# Mutating a nanobody against a bacterial GIY-YIG domain-containing protein

The target, a bacterial GIY-YIG domain-containing protein: MTKNNHFIYILTNKNHTTFYVGRTIDLIQRIYTHRQKLVEGFTKKYNLTKLVYFESGGDFESSLARERKIKKYCRAWKKNLIESINPEWKDLYNLITKT

The starting nanobody, numbered sequentially rather than by an antibody scheme: QVQLQESGGGLVQAGGSLRLSCAASGNNFILLSTGWYRQAPGKERELVAGIIVIIKTKYADSVKGRFTISRDNAKNTVYLQMNSLKPEDTAVYYCAVKVYRSGSPDGISYYWGQGTQVTVSS

Backbone model:
């Protein structure tokens, strides 16, 4: 079975000052690896473990294009996007791993 | 891509209840923004109830207090409980998943189920 959903997500730190935009076919596992700091790079260096946004892409190329577009948003636009679905800035990982 | 199958429609008298089910194929259904839409003859398809990125539910004003959307993540199923049904609720009801797709208007696209007919007699 190769019917994978594509996700675009935003991670941030405790103070919501630094953002990481990523793309994955397995959101729960990818965020887990960021939270455990098992991946070298930007998110580990800046403690970006809080999942504040995600959305589904319809296919790989749409997801890639969407990720690139969101990466170019200034901080204010990323904040607006996050608040469009998550105005309380909850850590969504806790919600997607229940049940 | 995800495949959706609705069930539970039928004929019911005004004041009655129905429960619609939408079974989904594919992984990670809990992570998808899902919803129920309806379309009466000659009218545009409209959102009835939605689950926005697992965070909150949203209802059309005309169904608030009467309809409840819920999901069972273990069964990959979304439900619409419809109570106090009225003749104006008569429509084909569709389950849908909203996704981003480049090339679509506003970047929004939907995967639709086949629909299930709900008919409310007076």
């Amino acid at each position: 079975m190769t019917k994978n959903n594509h996700f675009i997500y935003i991670l941030t730190n405790k103070n919501h000052t630094t953002f990481y935009v990523g793309r994955t076919i397995d959101l729960i596992q990818r965020i887990y690896t960021h939270r455990q700091k098992l991946v070298e790079g930007f998110t580990k260096k800046y403690n970006l473990t809080k999942l504040v946004y995600f959305e589904s892409g319809g296919d790989f190329e749409s997801s890639l294009a969407r990720e690139r577009k969101i990466k170019k948003y200034c901080r204010a636009w990323k904040k607006n996007l996050i608040e469009s679905i998550n105005p309380e800035w909850k850590d969504l990982y806790n919600l997607i791993t229940k049940t | 891509q995800v495949q959706l199958q609705e069930s539970g429609g039928g004929l019911v008298q005004a004041g009655g209840s129905l429960r619609l089910s939408c079974a989904a194929s594919g992984n990670n259904f809990i992570l998808l923004s899902t919803g129920w839409y309806r379309q009466a003859p000659g009218k545009e398809r409209e959102l009835v109830a939605g689950i926005i990125v697992i965070i909150k539910t949203k209802y059309a004003d005309s169904v608030k207090g009467r309809f409840t959307i819920s999901r069972d993540n273990a069964k990959n199923t979304v439900y619409l409980q419809m109570n106090s049904l009225k003749p104006e609720d008569t429509a084909v009801y569709y389950c849908a998943v909203k996704v981003y797709r480049s090339g679509s208007p506003d970047g929004i696209s939907y995967y639709w189920g086949q629909g299930t007919q709900v008919t409310v007699s007076s």

All structures and outcomes here are computed predictions, untested by experiment.

## Step 1: S102Q+Y111T

Q: Is the S102Q+Y111T variant predicted to bind less well than the starting design?

A: Yes, far less well. In the binder's CDR3 loop, S102 originally hydrogen-bonds to target S62, and Y111 to the backbone of target G58. Threonine may be too short to replace tyrosine, but the variant has no reliable placement on the target, so neither mutation can be singled out. The starting design stays.

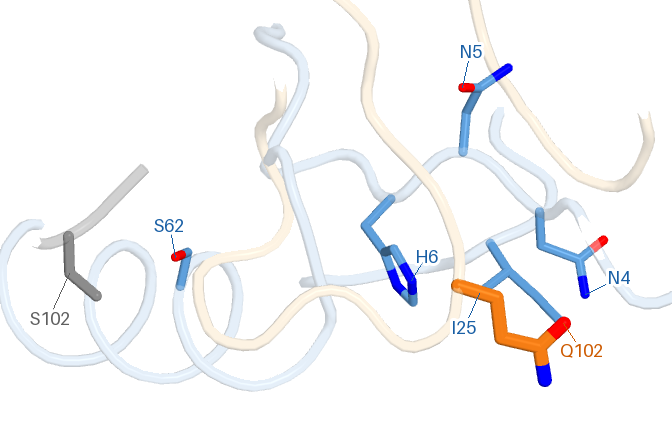
S102Q overlaid on the earlier pose near target N4, N5 and S62, with the old side chain gray, the new one orange and target residues blue. Here and below, any dashes link polar atoms that lie close in one sampled model; some don't hold up in repeat predictions, and the text doesn't count them.

## Step 2: I54V+R101L+S102R

Q: How is predicted binding affected by I54V+R101L+S102R?

A: Positively. In CDR2, the smaller V54 keeps target I96 and trades target L95 for F54, staying among hydrophobic partners. Binder L101 gives up a salt bridge to target D59 and rests against G58. R102 preserves the backbone hydrogen bond to target S62, which needs no particular side chain. These contacts don't clearly explain the gain, but all three mutations carry forward.

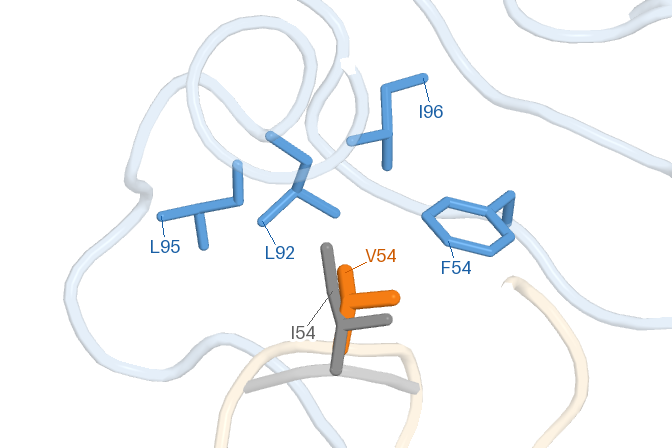
I54V beside target F54, L92, L95 and I96.

## Step 3: L32H+L101R+R102Q

Q: In predicted binding, is L32H+L101R+R102Q an improvement or a regression over the best design so far?

A: An improvement. In CDR1, H32 lies against target F7 as leucine did, and its polar ring adds a hydrogen bond to target S56. Binder R101 restores the salt bridge to target D59, while Q102 holds on to target S62. Either added polar interaction could account for the gain. All three mutations are kept.

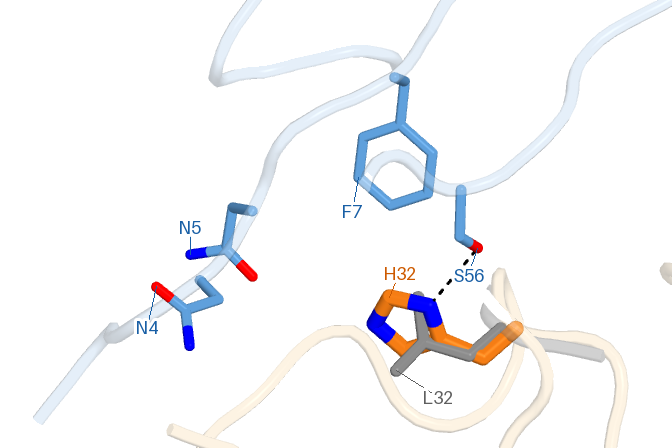
L32H beside target N5, F7 and S56.

## Step 4: K56R+V99D+Y111S

Q: True or false: K56R+V99D+Y111S would boost predicted affinity.

A: False; it drops sharply, and no dependable complex emerges. Binder V99 had nestled against target S56, G57 and G58, where burying a charged aspartate is probably costly. Serine at 111 may also fall short of the target backbone, while binder K56 was only at the fringe of the interface. The mutations are discarded.

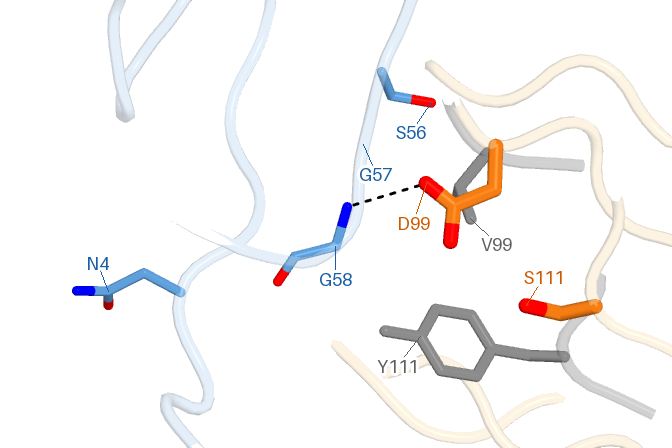
V99D and Y111S near target S56, G57 and G58.

## Step 5: V54I+I55L+Y111T

Q: Is V54I+I55L+Y111T expected to bind less well than the best design so far?

A: No, about as well. The conservative CDR2 swaps keep their partners: target L95 and I96 for position 54, target N86 and L92 for position 55. T111 loses the hydrogen bond to target G58, while binder I30 and N73 pick up target T99. That bond seems dispensable in this setting. With no gain, the step 3 design stays.

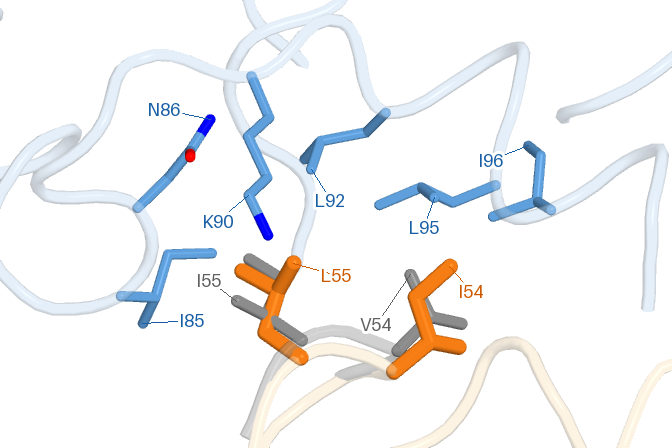
I55L and V54I beside target N86, L92, L95 and I96.

## Step 6: I52E+Y100F+Y111R

Q: How does I52E+Y100F+Y111R affect modelled binding?

A: Very negatively. E52 puts a charge where isoleucine met hydrophobic target I85, and that contact fades. F100 touches more of the target, but of tyrosine's backbone bonds to target S56 and G58, only the former survives. R111 finds no stable partner. The binder shifts, with L31 and H32 both leaving target F7, so a busier position 100 does not mean a better fit. Nothing is kept.

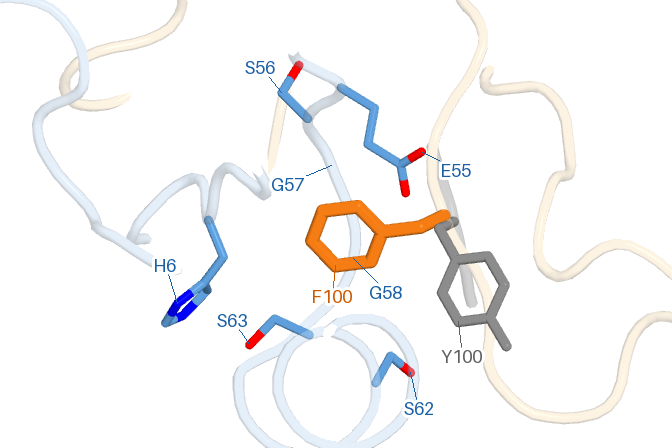
Y100F among target E55, S56, G58 and S62.

## Step 7: N27D+K98H

Q: Is N27D+K98H a predicted improvement or a regression in binding?

A: A regression. In CDR1, D27 loses asparagine's hydrogen bond to target T2, while binder position 98 only grazes target S56 either way. Elsewhere, Y111 loses its bond to target G58, and I55 exchanges target N86 for K90 and L95. The contacts offer no clear cause, and both mutations are dropped.

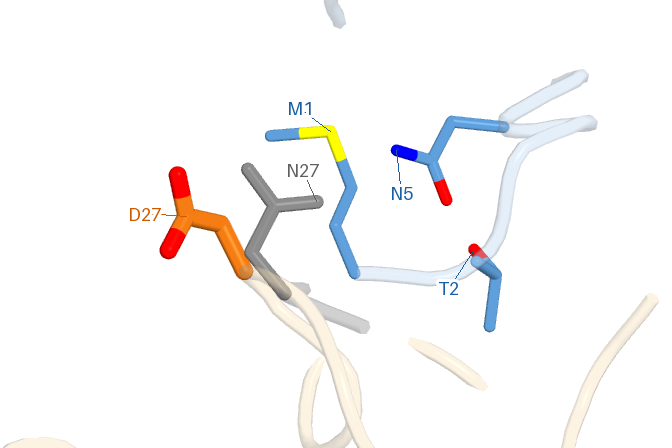
N27D near target M1, T2 and N5.

## Step 8: N27A+I52W

Q: True or false: N27A+I52W would raise computed affinity.

A: False; it stays about level. A27 cannot hydrogen-bond to target T2 through its side chain, and bulky W52 only brushes target I85. Possibly in compensation, binder I55 gains target L95, and R101 replaces Y111 in bonding to the target G58 backbone. Losing the T2 bond is therefore unlikely to explain step 7 by itself. The step 3 design remains.

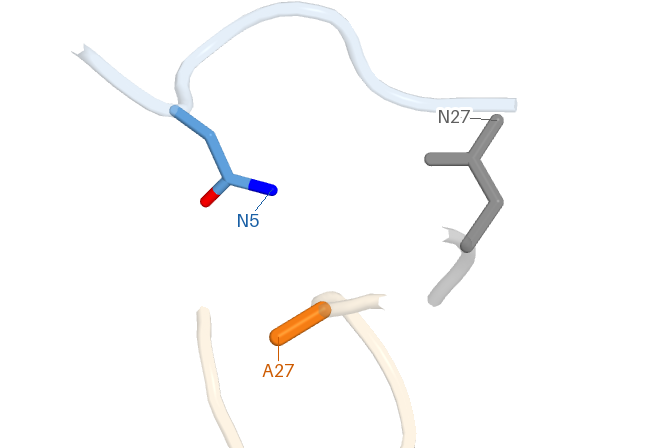
N27A near target N5, with the old binder overlaid on the new pose.

## Step 9: L31I+S33K+I55L

Q: Is L31I+S33K+I55L predicted to bind less well than the best design so far?

A: Yes, much less well, with no trustworthy binding arrangement. Binder L31 had sat among hydrophobic target F7, L27 and I96, where isoleucine's earlier branching may fit poorly. S33K adds a long, charged side chain near target S56. Since I55L was tolerated in step 5, suspicion falls on the CDR1 pair. None is retained.

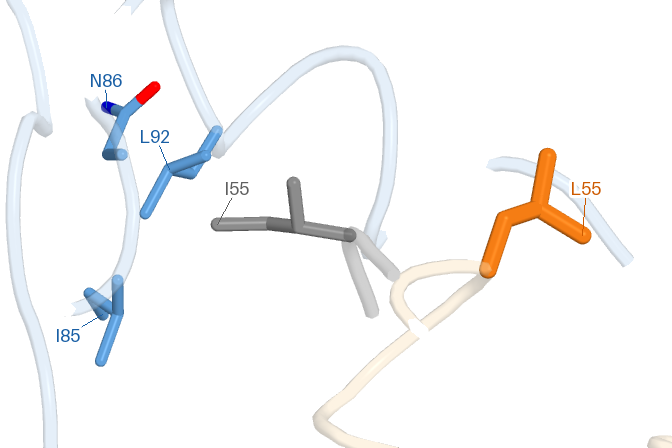
I55L overlaid on the earlier pose beside target I85, N86 and L92.

## Step 10: H32L+V54I+R101S

Q: What does H32L+V54I+R101S do to predicted binding?

A: It weakens it greatly, leaving the binder's position uncertain. Leucine cannot make histidine's hydrogen bond to target S56, and serine cannot form a salt bridge with target D59. Binder L32 and I54 were both in the starting design, so the trouble may lie in removing both polar links together. The variant is set aside.

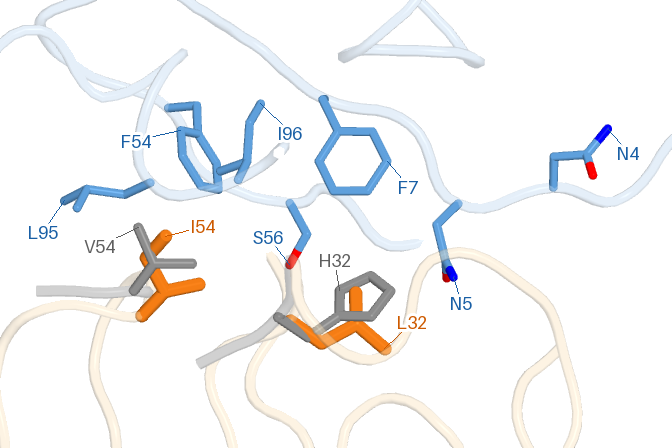
H32L and V54I with target F7, S56, L95 and I96.

## Step 11: N28Y+Y100N

Q: For modelled binding, is N28Y+Y100N an improvement or a regression?

A: A large regression, without a credible docked structure. Binder Y100 had paired its backbone with target S56 and G58 while leaning on S62 and R66. Asparagine has the same backbone but lacks the ring that may steady this pairing. N28Y also adds bulk near target N5, so the cause could be shared. Neither is kept.

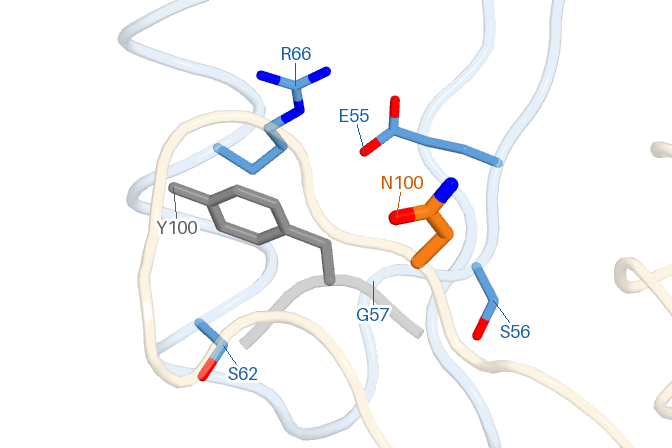
Y100N near target S56, S62 and R66.

## Step 12: V54I+I55D+R101Y

Q: True or false: V54I+I55D+R101Y would increase predicted affinity.

A: False; it goes down. Binder D55 lets go of target N86 and L92, plausibly because a carboxylate suits that partly greasy surface poorly. Y101 still touches target D59 but has no charge to pair with it. I54 finds hydrophobic partners in target F54, L92 and L95, making it the least likely culprit. The step 3 design stands.

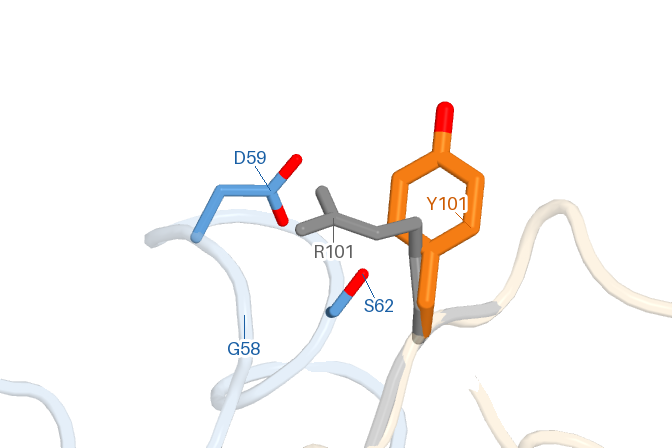
R101Y beside target G58, D59 and S62.

## Step 13: L31I+V53A

Q: Is L31I+V53A expected to bind less well than the best design so far?

A: Yes, by a wide margin, and its placement is unresolved. Binder V53 had covered target F54 and I85, and alanine offers them less hydrophobic surface. L31I reshapes the side chain facing target F7 and I96. It has now appeared in two steep losses, though never alone. Both mutations are rejected.

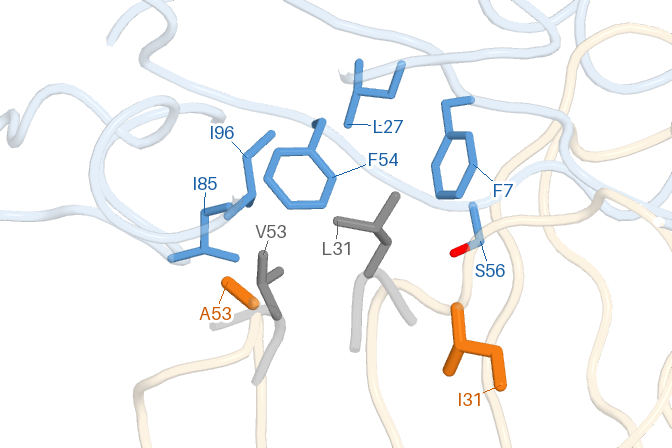
L31I and V53A overlaid on the earlier pose near target F7, L27, F54, I85 and I96.

## Step 14: N27W+V54T

Q: How is computed binding affected by N27W+V54T?

A: Positively. Binder W27 trades the hydrogen bond to target T2 for contact with target N4, to which it can offer a broad ring. The more polar T54 loses target I96 and only skims L95, while neighboring binder I55 takes up contact with L95. The new packing may outweigh what is lost, though neither mutation is tested alone. Both carry forward.

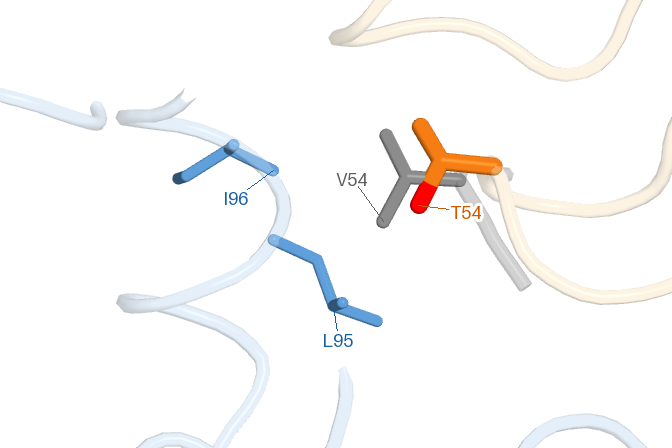
V54T beside target L95 and I96.

## Step 15: I55E+Y111D

Q: In predicted binding, does I55E+Y111D improve on the best design so far or regress?

A: It regresses severely, with no convincing complex. Binder I55 had rested on target N86, L92 and L95, and those leucines are unlikely to welcome glutamate, echoing step 12. Y111D puts another negative charge where tyrosine reached the target G58 backbone. The step 14 design stays.

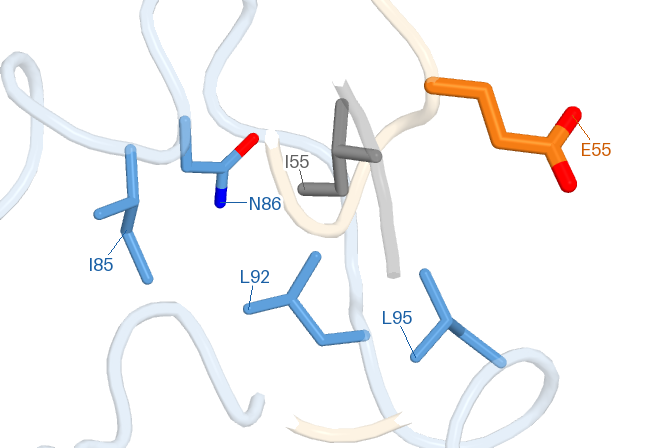
I55E near target N86, L92 and L95.

## Step 16: H32F+I55V+Q102L

Q: True or false: H32F+I55V+Q102L would boost modelled affinity.

A: False; it falls steeply, and the binder cannot be placed reliably. Phenylalanine keeps a ring for target F7 but cannot reproduce histidine's hydrogen bond to target S56. Valine shortens the reach toward target L92 and L95, and leucine brings a nonpolar side chain beside target S62. Any of these could contribute, and none is adopted.

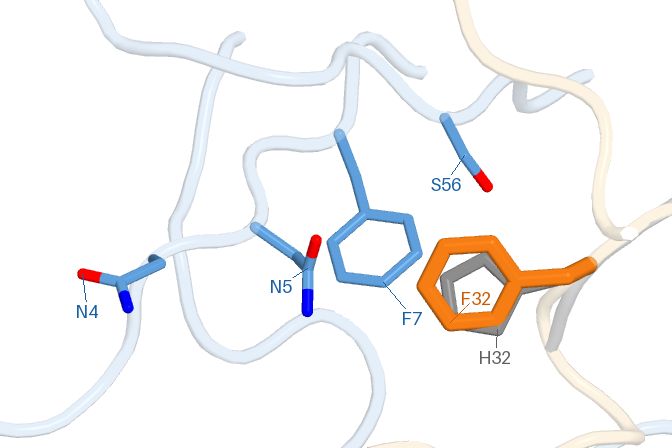
H32F near target N5, F7 and S56.

## Step 17: I30R+H32I+V99A

Q: Is I30R+H32I+V99A predicted to bind less well than the best design so far?

A: Yes, far less well. Binder R30 swaps hydrophobic contact with target I96 for a hydrogen bond to its backbone. I32 still touches target S56 but loses the bond to it and the contact with F7. The smaller A99 no longer reaches target G57 or G58, and R101 loses its salt bridge to target D59. CDR1 and CDR3 both appear to loosen, and the mutations are dropped.

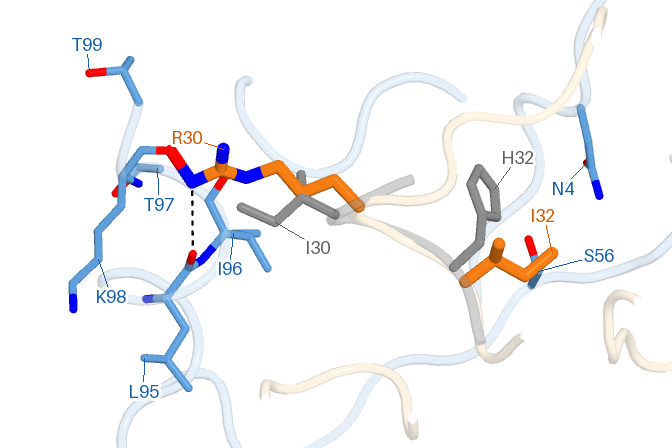
I30R and H32I with target N4, S56 and I96.

## The resulting design: N27W+L32H+I54T+S102Q

The best design overall comes from step 14. It is predicted to bind far better than the start, although its modelled interface is only moderately certain.

Its sequence: QVQLQESGGGLVQAGGSLRLSCAASGWNFILHSTGWYRQAPGKERELVAGIIVTIKTKYADSVKGRFTISRDNAKNTVYLQMNSLKPEDTAVYYCAVKVYRQGSPDGISYYWGQGTQVTVSS

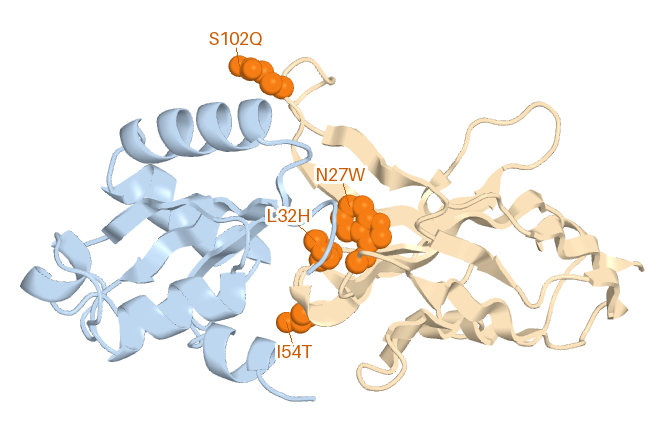
The whole final complex, with the target pale blue, the binder pale orange and the N27W, L32H, I54T and S102Q side chains as orange spheres.

## What this target wants from a binder

Every step combines mutations, so preferences at single positions are inferences.

The predictions favor well-fitted hydrophobic side chains in CDR1 and CDR2: leucine at 31 against target F7, I28 and I96, valine at 53 against target F54 and I85, and isoleucine or leucine at 55 against target N86 and L92. At 32 they favor histidine, which both touches target F7 and hydrogen-bonds to target S56.

In CDR3, they favor valine at 99 along target S56 to G58, tyrosine at 100 pairing backbones with that stretch, and arginine at 101 opposite target D59, although one improvement came without that salt bridge. Position 102 holds target S62 through a backbone bond as serine, arginine or glutamine. Positions 27 and 54 also allow variety, with tryptophan and threonine the favored pair.

The predictions argue against acidic residues at binder positions 52, 55 and 99, shrinking 53 or 99 to alanine, replacing Y100, or making 32 nonpolar. Even the conservative-looking L31I appears only in designs predicted to bind much more weakly.